A helical surface that mixes exposed isoleucines with glutamates, lysines and small hydroxyl groups poses an awkward chemical problem: a binder has to cover the greasy parts without stranding the polar ones away from water or a partner. Here that surface belongs to an HMA domain-containing protein from Candidatus Collierbacteria, and the binder is a nanobody. Every structure is model-generated, and every binding effect is predicted from those structures rather than measured.

Target sequence: MKINNLSFLINDMHCKSCIKIIEATLSEIPGVKITDSDFKKKTVSITYNIDTTTPEILINTIKEIGYKAEIV

Starting nanobody: EVQLQASGGGLVQPGGSLRLSCAASGIDIEFFLLSWYRQAPGKQREVVATIFRSGFIFYQDSVEGRFTISRDMAKNTVYLQMNSLKPEDTAVYFCNALKLGSSVTSYWGQGTQVTVSS

Here is the predicted structure of the unmutated complex.
């Protein structure tokens, strides 16, 4: 089992509640754990299990709830 | 064919209440994250409330304490009870069903107009 780190920049996060929904939604994905978030920097950092998900699935999840994520 | 049928919108005075319904067919809502979104003219669509498969509920800050999301598994329907309505709640409201797993699947309902004005 292998765990990778990933950080997202989400520039269209305009309110603090935006970070809550992003964190909660990502946490629904098997093998994902939130490690840090920073509303001022517009970043969310996670670990994920490479056997259960991919960066593409994570970006698409954020997109489906209305935000645009870039890997940094 | 998957359909999400949103209804219950209308014109209401400030302080009034409306209950939105979103009846699903072609999916079982138990396996989905269920959300209400809204979009005011000239603005981006924004999440209003989400009920997660576990029953955990998220509300946007501006509606918390006034709106209640719920689901009825037997009727395969999700609801949004909107109380203490304000002019800034005026928007088209959309329901959404999202399934997360080895892929991301999303379904959207047709919008229902909510207008809050005197």
């Amino acid at each position: 089992m292998k765990i990778n780190n990933l950080s997202f920049l989400i520039n269209d996060m305009h309110c603090k509640s935006c970070i809550k929904i992003i964190e909660a939604t990502l946490s629904e994905i098997p093998g994902v754990k939130i490690t840090d978030s920073d509303f001022k920097k517009k970043t969310v950092s996670i670990t994920y299990n490479i056997d259960t998900t991919t960066p593409e699935i994570l970006i698409n999840t954020i997109k489906e709830i209305g935000y645009k994520a870039e890997i940094v | 064919e998957v359909q999400l049928q949103a209804s219950g919108g209308g014109l209401v005075q400030p302080g009034g209440s409306l209950r939105l319904s979103c009846a699903a067919s072609g999916i079982d809502i138990e396996f989905f994250l269920l959300s209400w979104y809204r979009q005011a003219p000239g603005k981006q669509r924004e999440v209003v409330a989400t009920i997660f498969r576990s029953g955990f509920i998220f509300y946007q800050d501006s509606v918390e304490g006034r709106f209640t999301i719920s689901r009825d598994m037997a009727k395969n329907t999700v609801y949004l009870q909107m109380n203490s309505l304000k002019p800034e709640d005026t928007a088209v409201y959309f329901c959404n069903a999202l399934k997360l797993g080895s892929s991301v699947t999303s379904y959207w309902g047709q919008g229902t107009q909510v207008t809050v004005s005197s």

Numbering runs sequentially along each chain and follows no antibody scheme. Changes are always to the binder, and each design is built on and compared with the incumbent, the best design so far.

What is the predicted binding outcome of L33I? An improvement, so this design becomes the incumbent. In CDR1, isoleucine rests against target E28 just as leucine does. Farther off, binder V104 gains contact with target N60, and binder W108 a hydrogen bond to target E64. Branching closer to the backbone may seat the nanobody a little differently, though the local contact alone does not explain the gain.

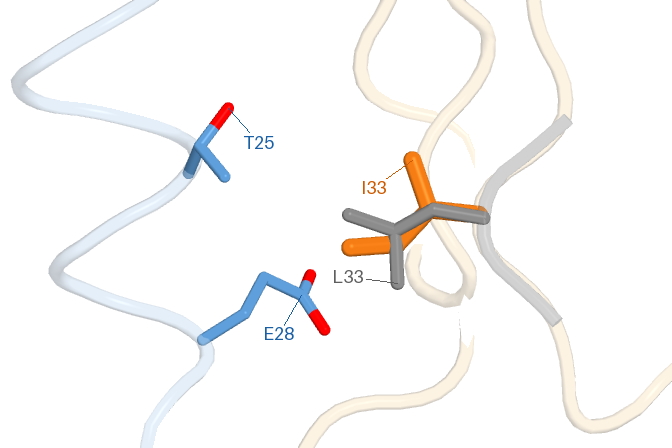
L33I near target T25 and E28, with the old side chain gray, the new one orange and target residues blue. Dashes in these pictures mark polar contacts in a single prediction; some don't hold up in repeat predictions, and the text doesn't count them.

Does the design with F58L and L100V bind more tightly than the incumbent? Yes, it is predicted to, and both changes are kept. In CDR2, L58 holds target K20 and I21 but gives up S17. In CDR3, V100 keeps target I29 and trades T25 and T61 for E28. Binder D61 gains a backbone hydrogen bond to target S17, while the bond from binder W108 disappears. Smaller hydrophobic side chains may fit better, but neither change can be credited alone.

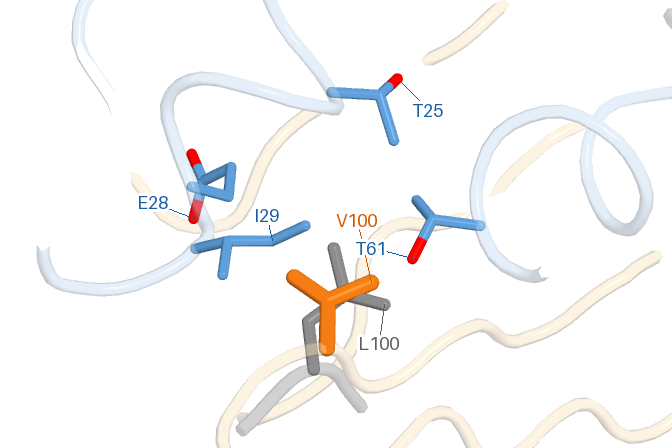
L100V with target T25, E28, I29 and T61.

Does Y59F leave binding intact? Yes, predicted binding is essentially untouched, and the incumbent stays. This CDR2 residue bonds to target S17 through its backbone, which phenylalanine does equally well. The tyrosine hydroxyl therefore seems to add little at the interface.

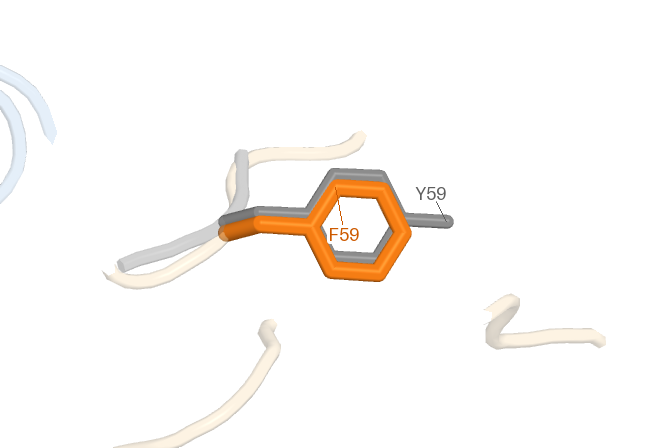
Y59F, with no target residue near enough to draw.

After L58N and S106A, does binding go down? Yes, it is predicted to fall, and neither change is kept. N58 only grazes target K20 and I21, where leucine sits snugly. In CDR3, A106 lacks the hydroxyl with which serine bonds to target E64. Either the lost hydrophobic packing or the lost hydrogen bond could be responsible.

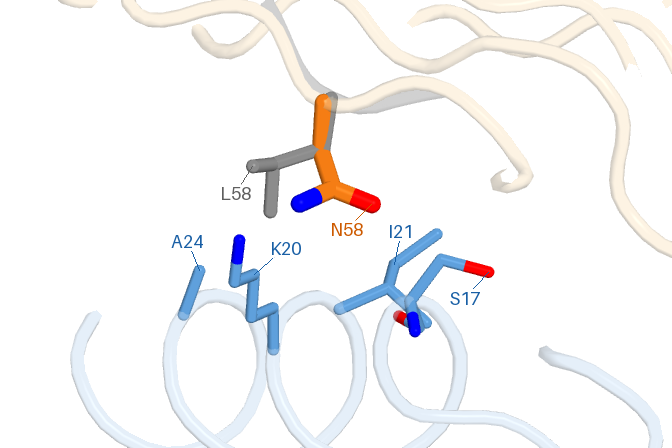
L58N beside target S17, K20, I21 and A24.

Would a design with F52Y and G101T bind better or worse than the incumbent? Neither: the prediction is about the same, so the incumbent stands. In CDR2, Y52 preserves the ring's contacts with target A24, T25 and E28, and adds hydrogen bonds to T25 and the I21 backbone. In CDR3, T101 skims the target much as glycine does. The new bonds may only repay the cost of taking polar groups out of water.

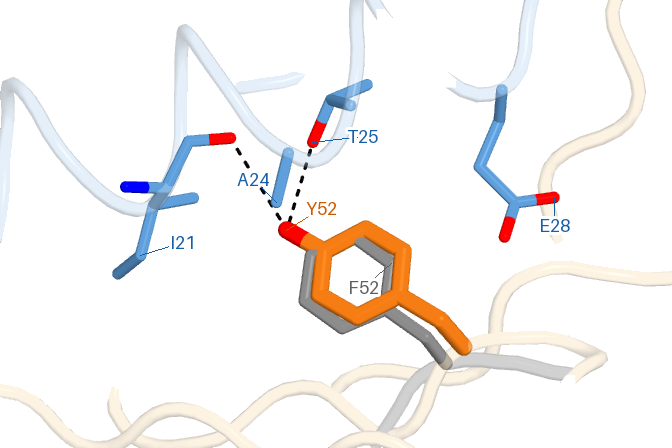
F52Y with target I21, A24, T25 and E28.

What do L58T, S102D and S106Y do to binding? They bring a large predicted reduction and are discarded. The model finds no reliable arrangement of the complex, so the new contacts are unknown. The changes shorten the side chain covering target K20 and I21, put a charge in CDR3 near target T52 and I57, and replace the small partner of target E64 with a bulky ring. Any of these might contribute.

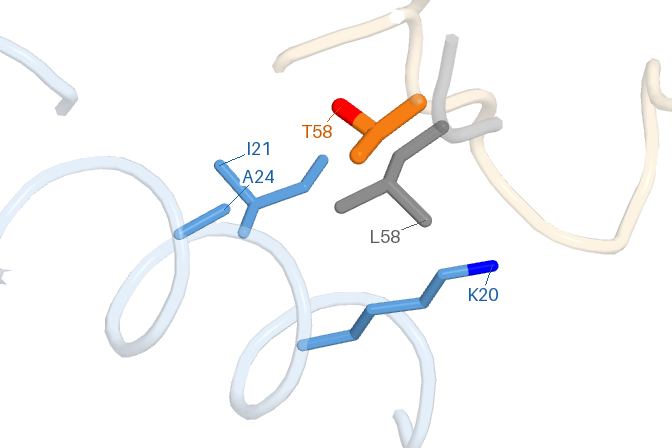
L58T near target K20, I21 and A24.

With I33H and V100Y, does the nanobody hold the target more tightly? No, predicted binding is far weaker, and the incumbent remains. Its compact I33 and V100 both lie against target E28, with V100 also meeting I29. Two rings may overcrowd this shared patch, although the new complex is too uncertain to show it.

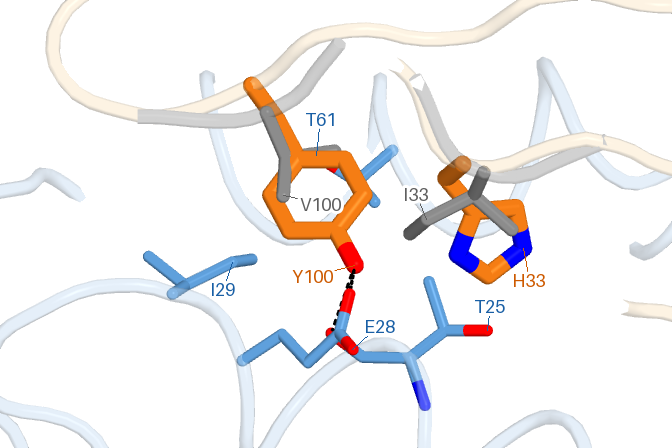
V100Y and I33H with target T25, E28, I29 and T61.

Does binding come through I33S and V100P intact? No, the pair is predicted to impair it and is set aside. S33 exchanges packing against target E28 for a hydrogen bond, while P100 keeps target I29 but loses E28. The glutamate's carbon stem apparently offers a useful surface, and a bond may not make up for uncovering it. Proline could also constrain CDR3.

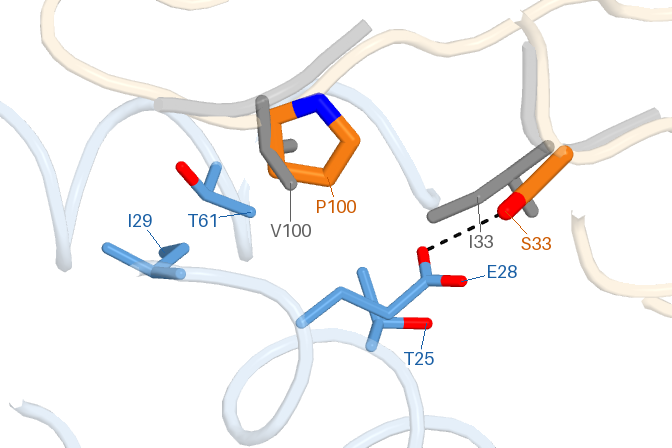
V100P and I33S with target T25, E28, I29 and T61.

Does binding fall after V104I? No, it is predicted to rise instead, giving a new incumbent. With an extra carbon, this CDR3 side chain keeps target N60 and T61 and reaches I57 in place of E64. Meeting another isoleucine plausibly suits it better than lying beside an acid. Binder V100 also gains target T61, and binder W108 recovers its hydrogen bond to target E64.

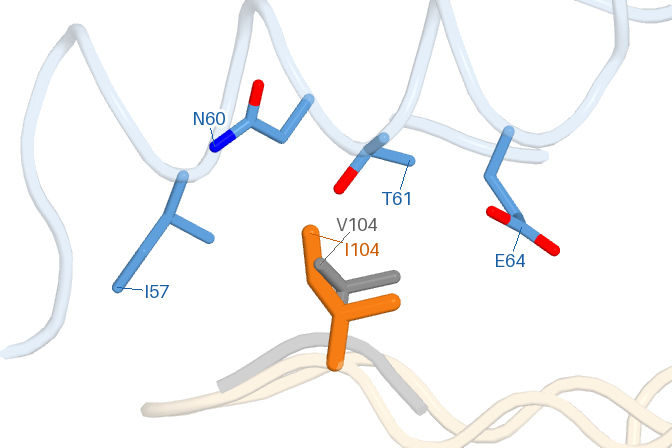
V104I alongside target I57, N60, T61 and E64.

Is a design with F52G and L58W a better or worse choice for binding? Worse by prediction, so it is not kept. Glycine removes the ring that covers target A24, T25 and E28. W58 lies against target S17, K20 and I21 and bonds to the S17 backbone, while binder V47 loses target I21. The tryptophan may fail to compensate for the missing ring, or its bulk may be a burden itself.

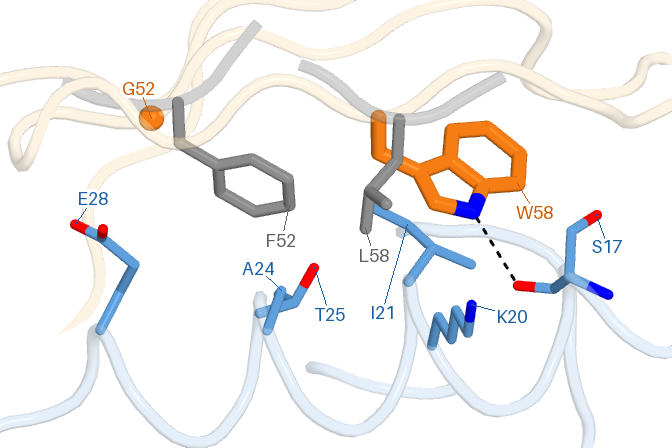
L58W and F52G with target S17, K20, I21, A24, T25 and E28.

What is the binding outcome of V100S? No meaningful shift is predicted, and valine stays. Serine keeps target I29 and T61, loses E28, and adds a hydrogen bond to T61. Binder R53 meanwhile gains hydrogen bonds to target E28. These gains may offset the loss, suggesting that position 100 accepts a small polar side chain as well as a small hydrophobic one.

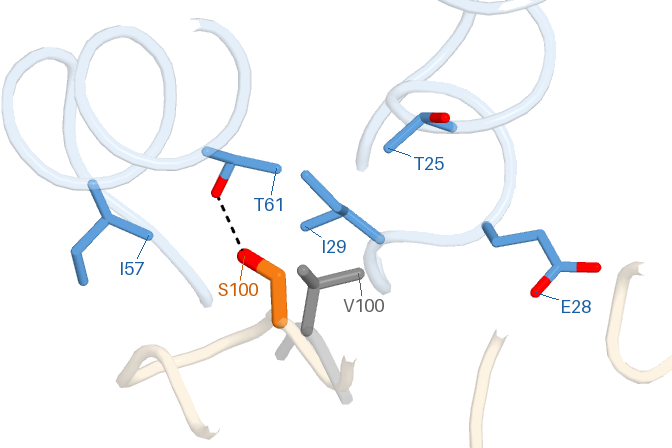
V100S among target T25, E28, I29, I57 and T61.

Do I33L and I104H make binding tighter than the incumbent's? No, it is expected to be far weaker, and both are dropped. No dependable model of this complex emerges. Returning to leucine beside target E28 undoes an earlier gain, and histidine puts a polar ring where isoleucine meets target I57, N60 and T61. Their shares of the loss cannot be separated.

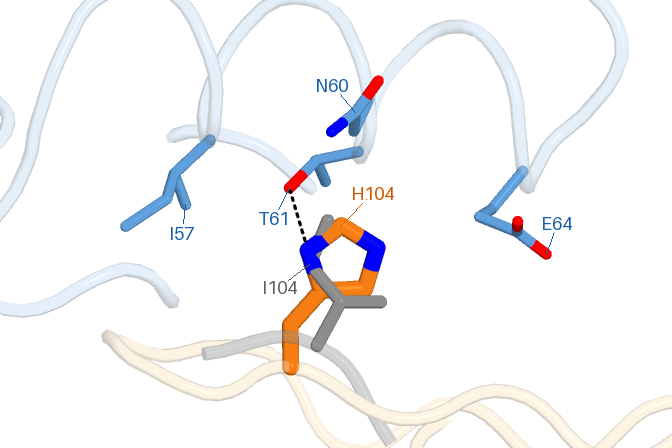
I104H near target I57, N60, T61 and E64.

Does G101P preserve binding? No, it severely impairs predicted binding, and glycine stays. Proline presses against target P30, which glycine merely brushes, but binder V100 loses target T61 and binder I104 loses target N60. Since threonine was tolerated here alongside F52Y, the likelier problem is that proline restricts the backbone and displaces its CDR3 neighbours.

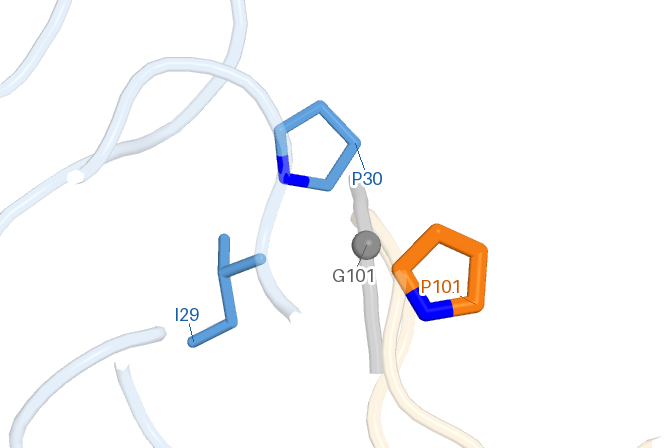
G101P beside target I29 and P30.

After T105L, does binding drop? No, it stays level in the prediction, and the incumbent is unchanged. Neither side chain makes a lasting contact with the target, although both neighbours in CDR3 do. Binder I104 loses target T61 at no evident cost. The added hydrophobic surface presumably has nothing to cover.

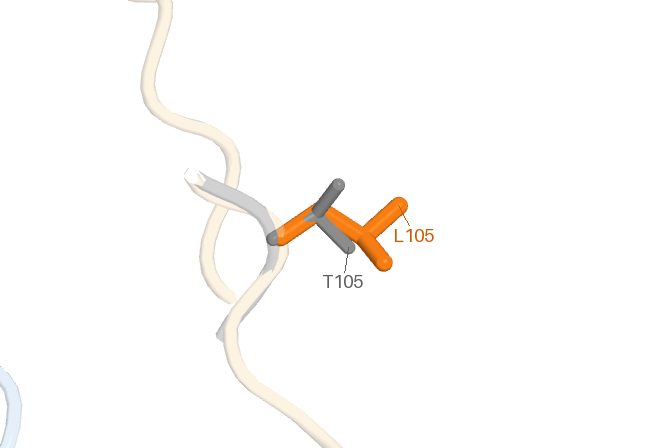
T105L, with no target residue within drawing range.

For someone considering I33Y, is binding better or worse than the incumbent's? Far worse, the model predicts, so isoleucine stays. Tyrosine touches target T25 as well as E28, but binder V100 loses its contact with target E28. That modest exchange hardly explains so large a fall. The ring may be too bulky for a position where even leucine and isoleucine differ.

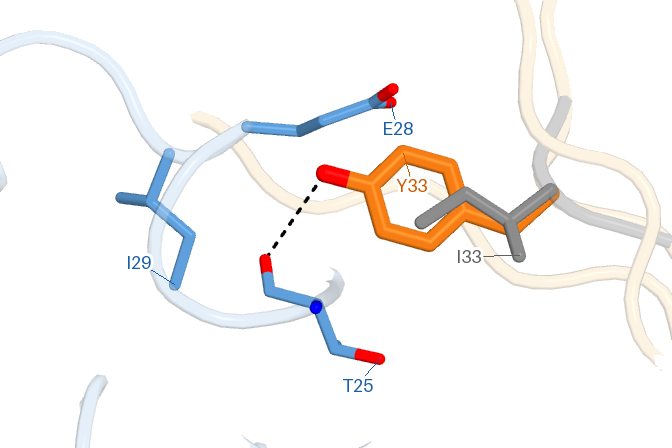
I33Y with target T25, E28 and I29.

What happens to binding with F52H and I104S? A large reduction is predicted, and neither is carried forward. H52 keeps target A24 and bonds to E28, but no longer lies across T25 and E28. S104 hydrogen-bonds to target N60 and T61 but loses I57, and binder W108 lets go of target E64. Polar bonds seem a poor replacement for the packing lost across these positions.

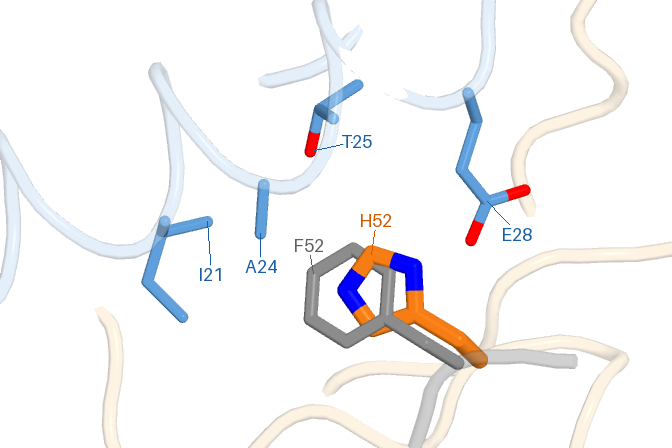
F52H near target I21, A24, T25 and E28.

Does the design with L58M and S102Y bind more tightly? No, computed binding is weaker, and the incumbent holds. Methionine meets target K20 and I21 just as leucine does, and Y102 settles against target T52, which serine only grazes. The contacts do not account for the decline, though ordering a flexible methionine or accommodating a ring could carry a cost.

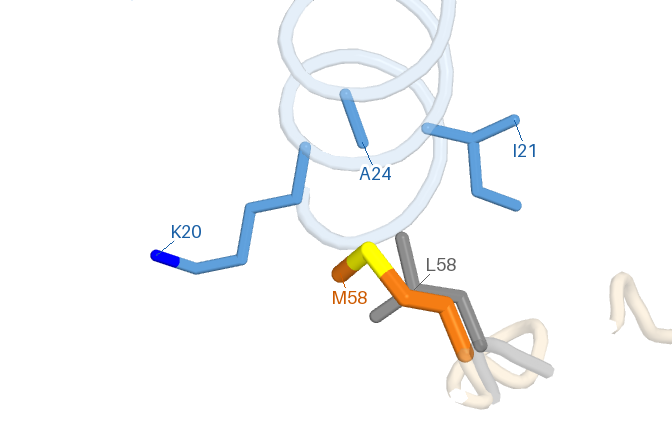
L58M beside target K20, I21 and A24.

Do F52Y, F56Q and G101T leave binding intact? Yes, and they are predicted to improve it, so all three enter the incumbent. Y52 again adds hydrogen bonds to target T25 and the I21 backbone while retaining the ring's packing. In CDR2, Q56 brushes target A24 where phenylalanine has no stable contact, and T101 stays at the fringe. Binder R53 and Q60 gain bonds to target E28 and S17, respectively. Glutamine may suit an exposed position better, but F56Q is not isolated: the earlier, neutral pairing of F52Y and G101T also lacked V104I.

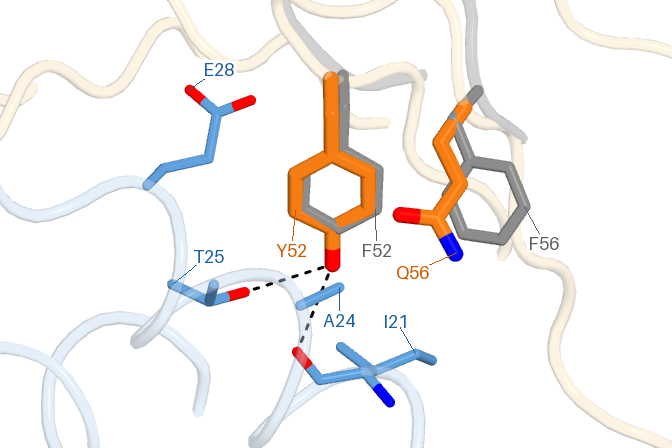
F52Y and F56Q with target I21, A24, T25 and E28.

Does binding go down after L58Q, T101K and S106Y? Yes, it is predicted to fall steeply, and the changes are rejected. The nanobody cannot be placed with confidence, so explanations are tentative. Glutamine makes the partner of target K20 and I21 polar, lysine brings a long charged chain near target P30 and I57, and tyrosine replaces the serine bonded to target E64.

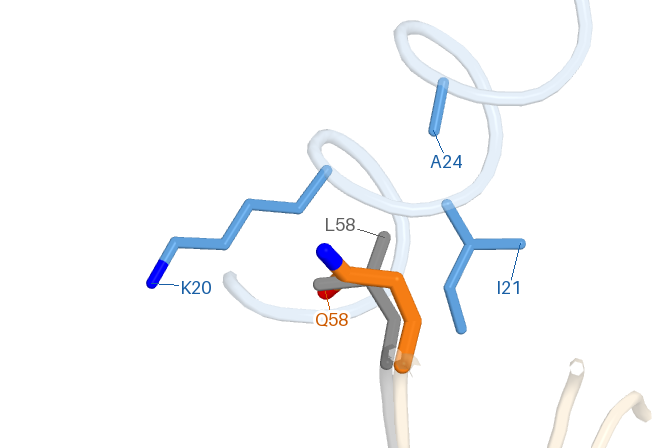
L58Q near target K20, I21 and A24.

The best design overall carries L33I, F52Y, F56Q, F58L, L100V, G101T and V104I. It is predicted to bind far better than the starting nanobody, and its interface is modelled with confidence.

Final sequence: EVQLQASGGGLVQPGGSLRLSCAASGIDIEFFILSWYRQAPGKQREVVATIYRSGQILYQDSVEGRFTISRDMAKNTVYLQMNSLKPEDTAVYFCNALKVTSSITSYWGQGTQVTVSS

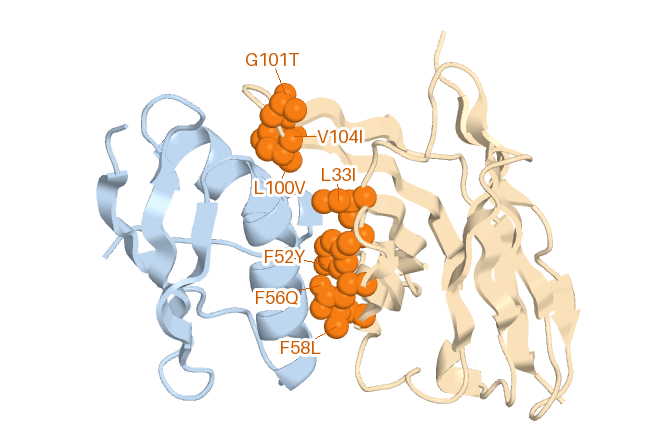
The whole final complex, with the target pale blue, the binder pale orange and side chains that differ from the start as orange spheres.

Against this target, the predictions favor compact hydrophobic side chains around an aromatic ring at binder position 52. That ring, phenylalanine or tyrosine, covers target A24, T25 and E28. The clearest preferences, each shown by a single change, are isoleucine at binder 33, against target E28, and isoleucine at binder 104, on the helix bearing target N60. Leucine is the best-supported choice at binder 58, over target K20 and I21, although it is never varied alone. Binder 100 does well with valine or serine beside target I29 and T61.

Around these, the favored design covers target I65 and I21 with framework residues Y37 and V47. It also supplies hydrogen bonds from binder S106 and W108 to target E64, from binder Q60 and D61 to target S17, and from the backbone of binder R53 to target E28.

The predictions argue most directly against tyrosine at binder 33 and proline at binder 101. On the weaker evidence of combined changes, they also discourage glycine or histidine at 52, polar side chains at 58 or 104, tyrosine or proline at 100, and replacing the serine at 106. Extra hydrogen bonds look most promising where the existing packing is preserved.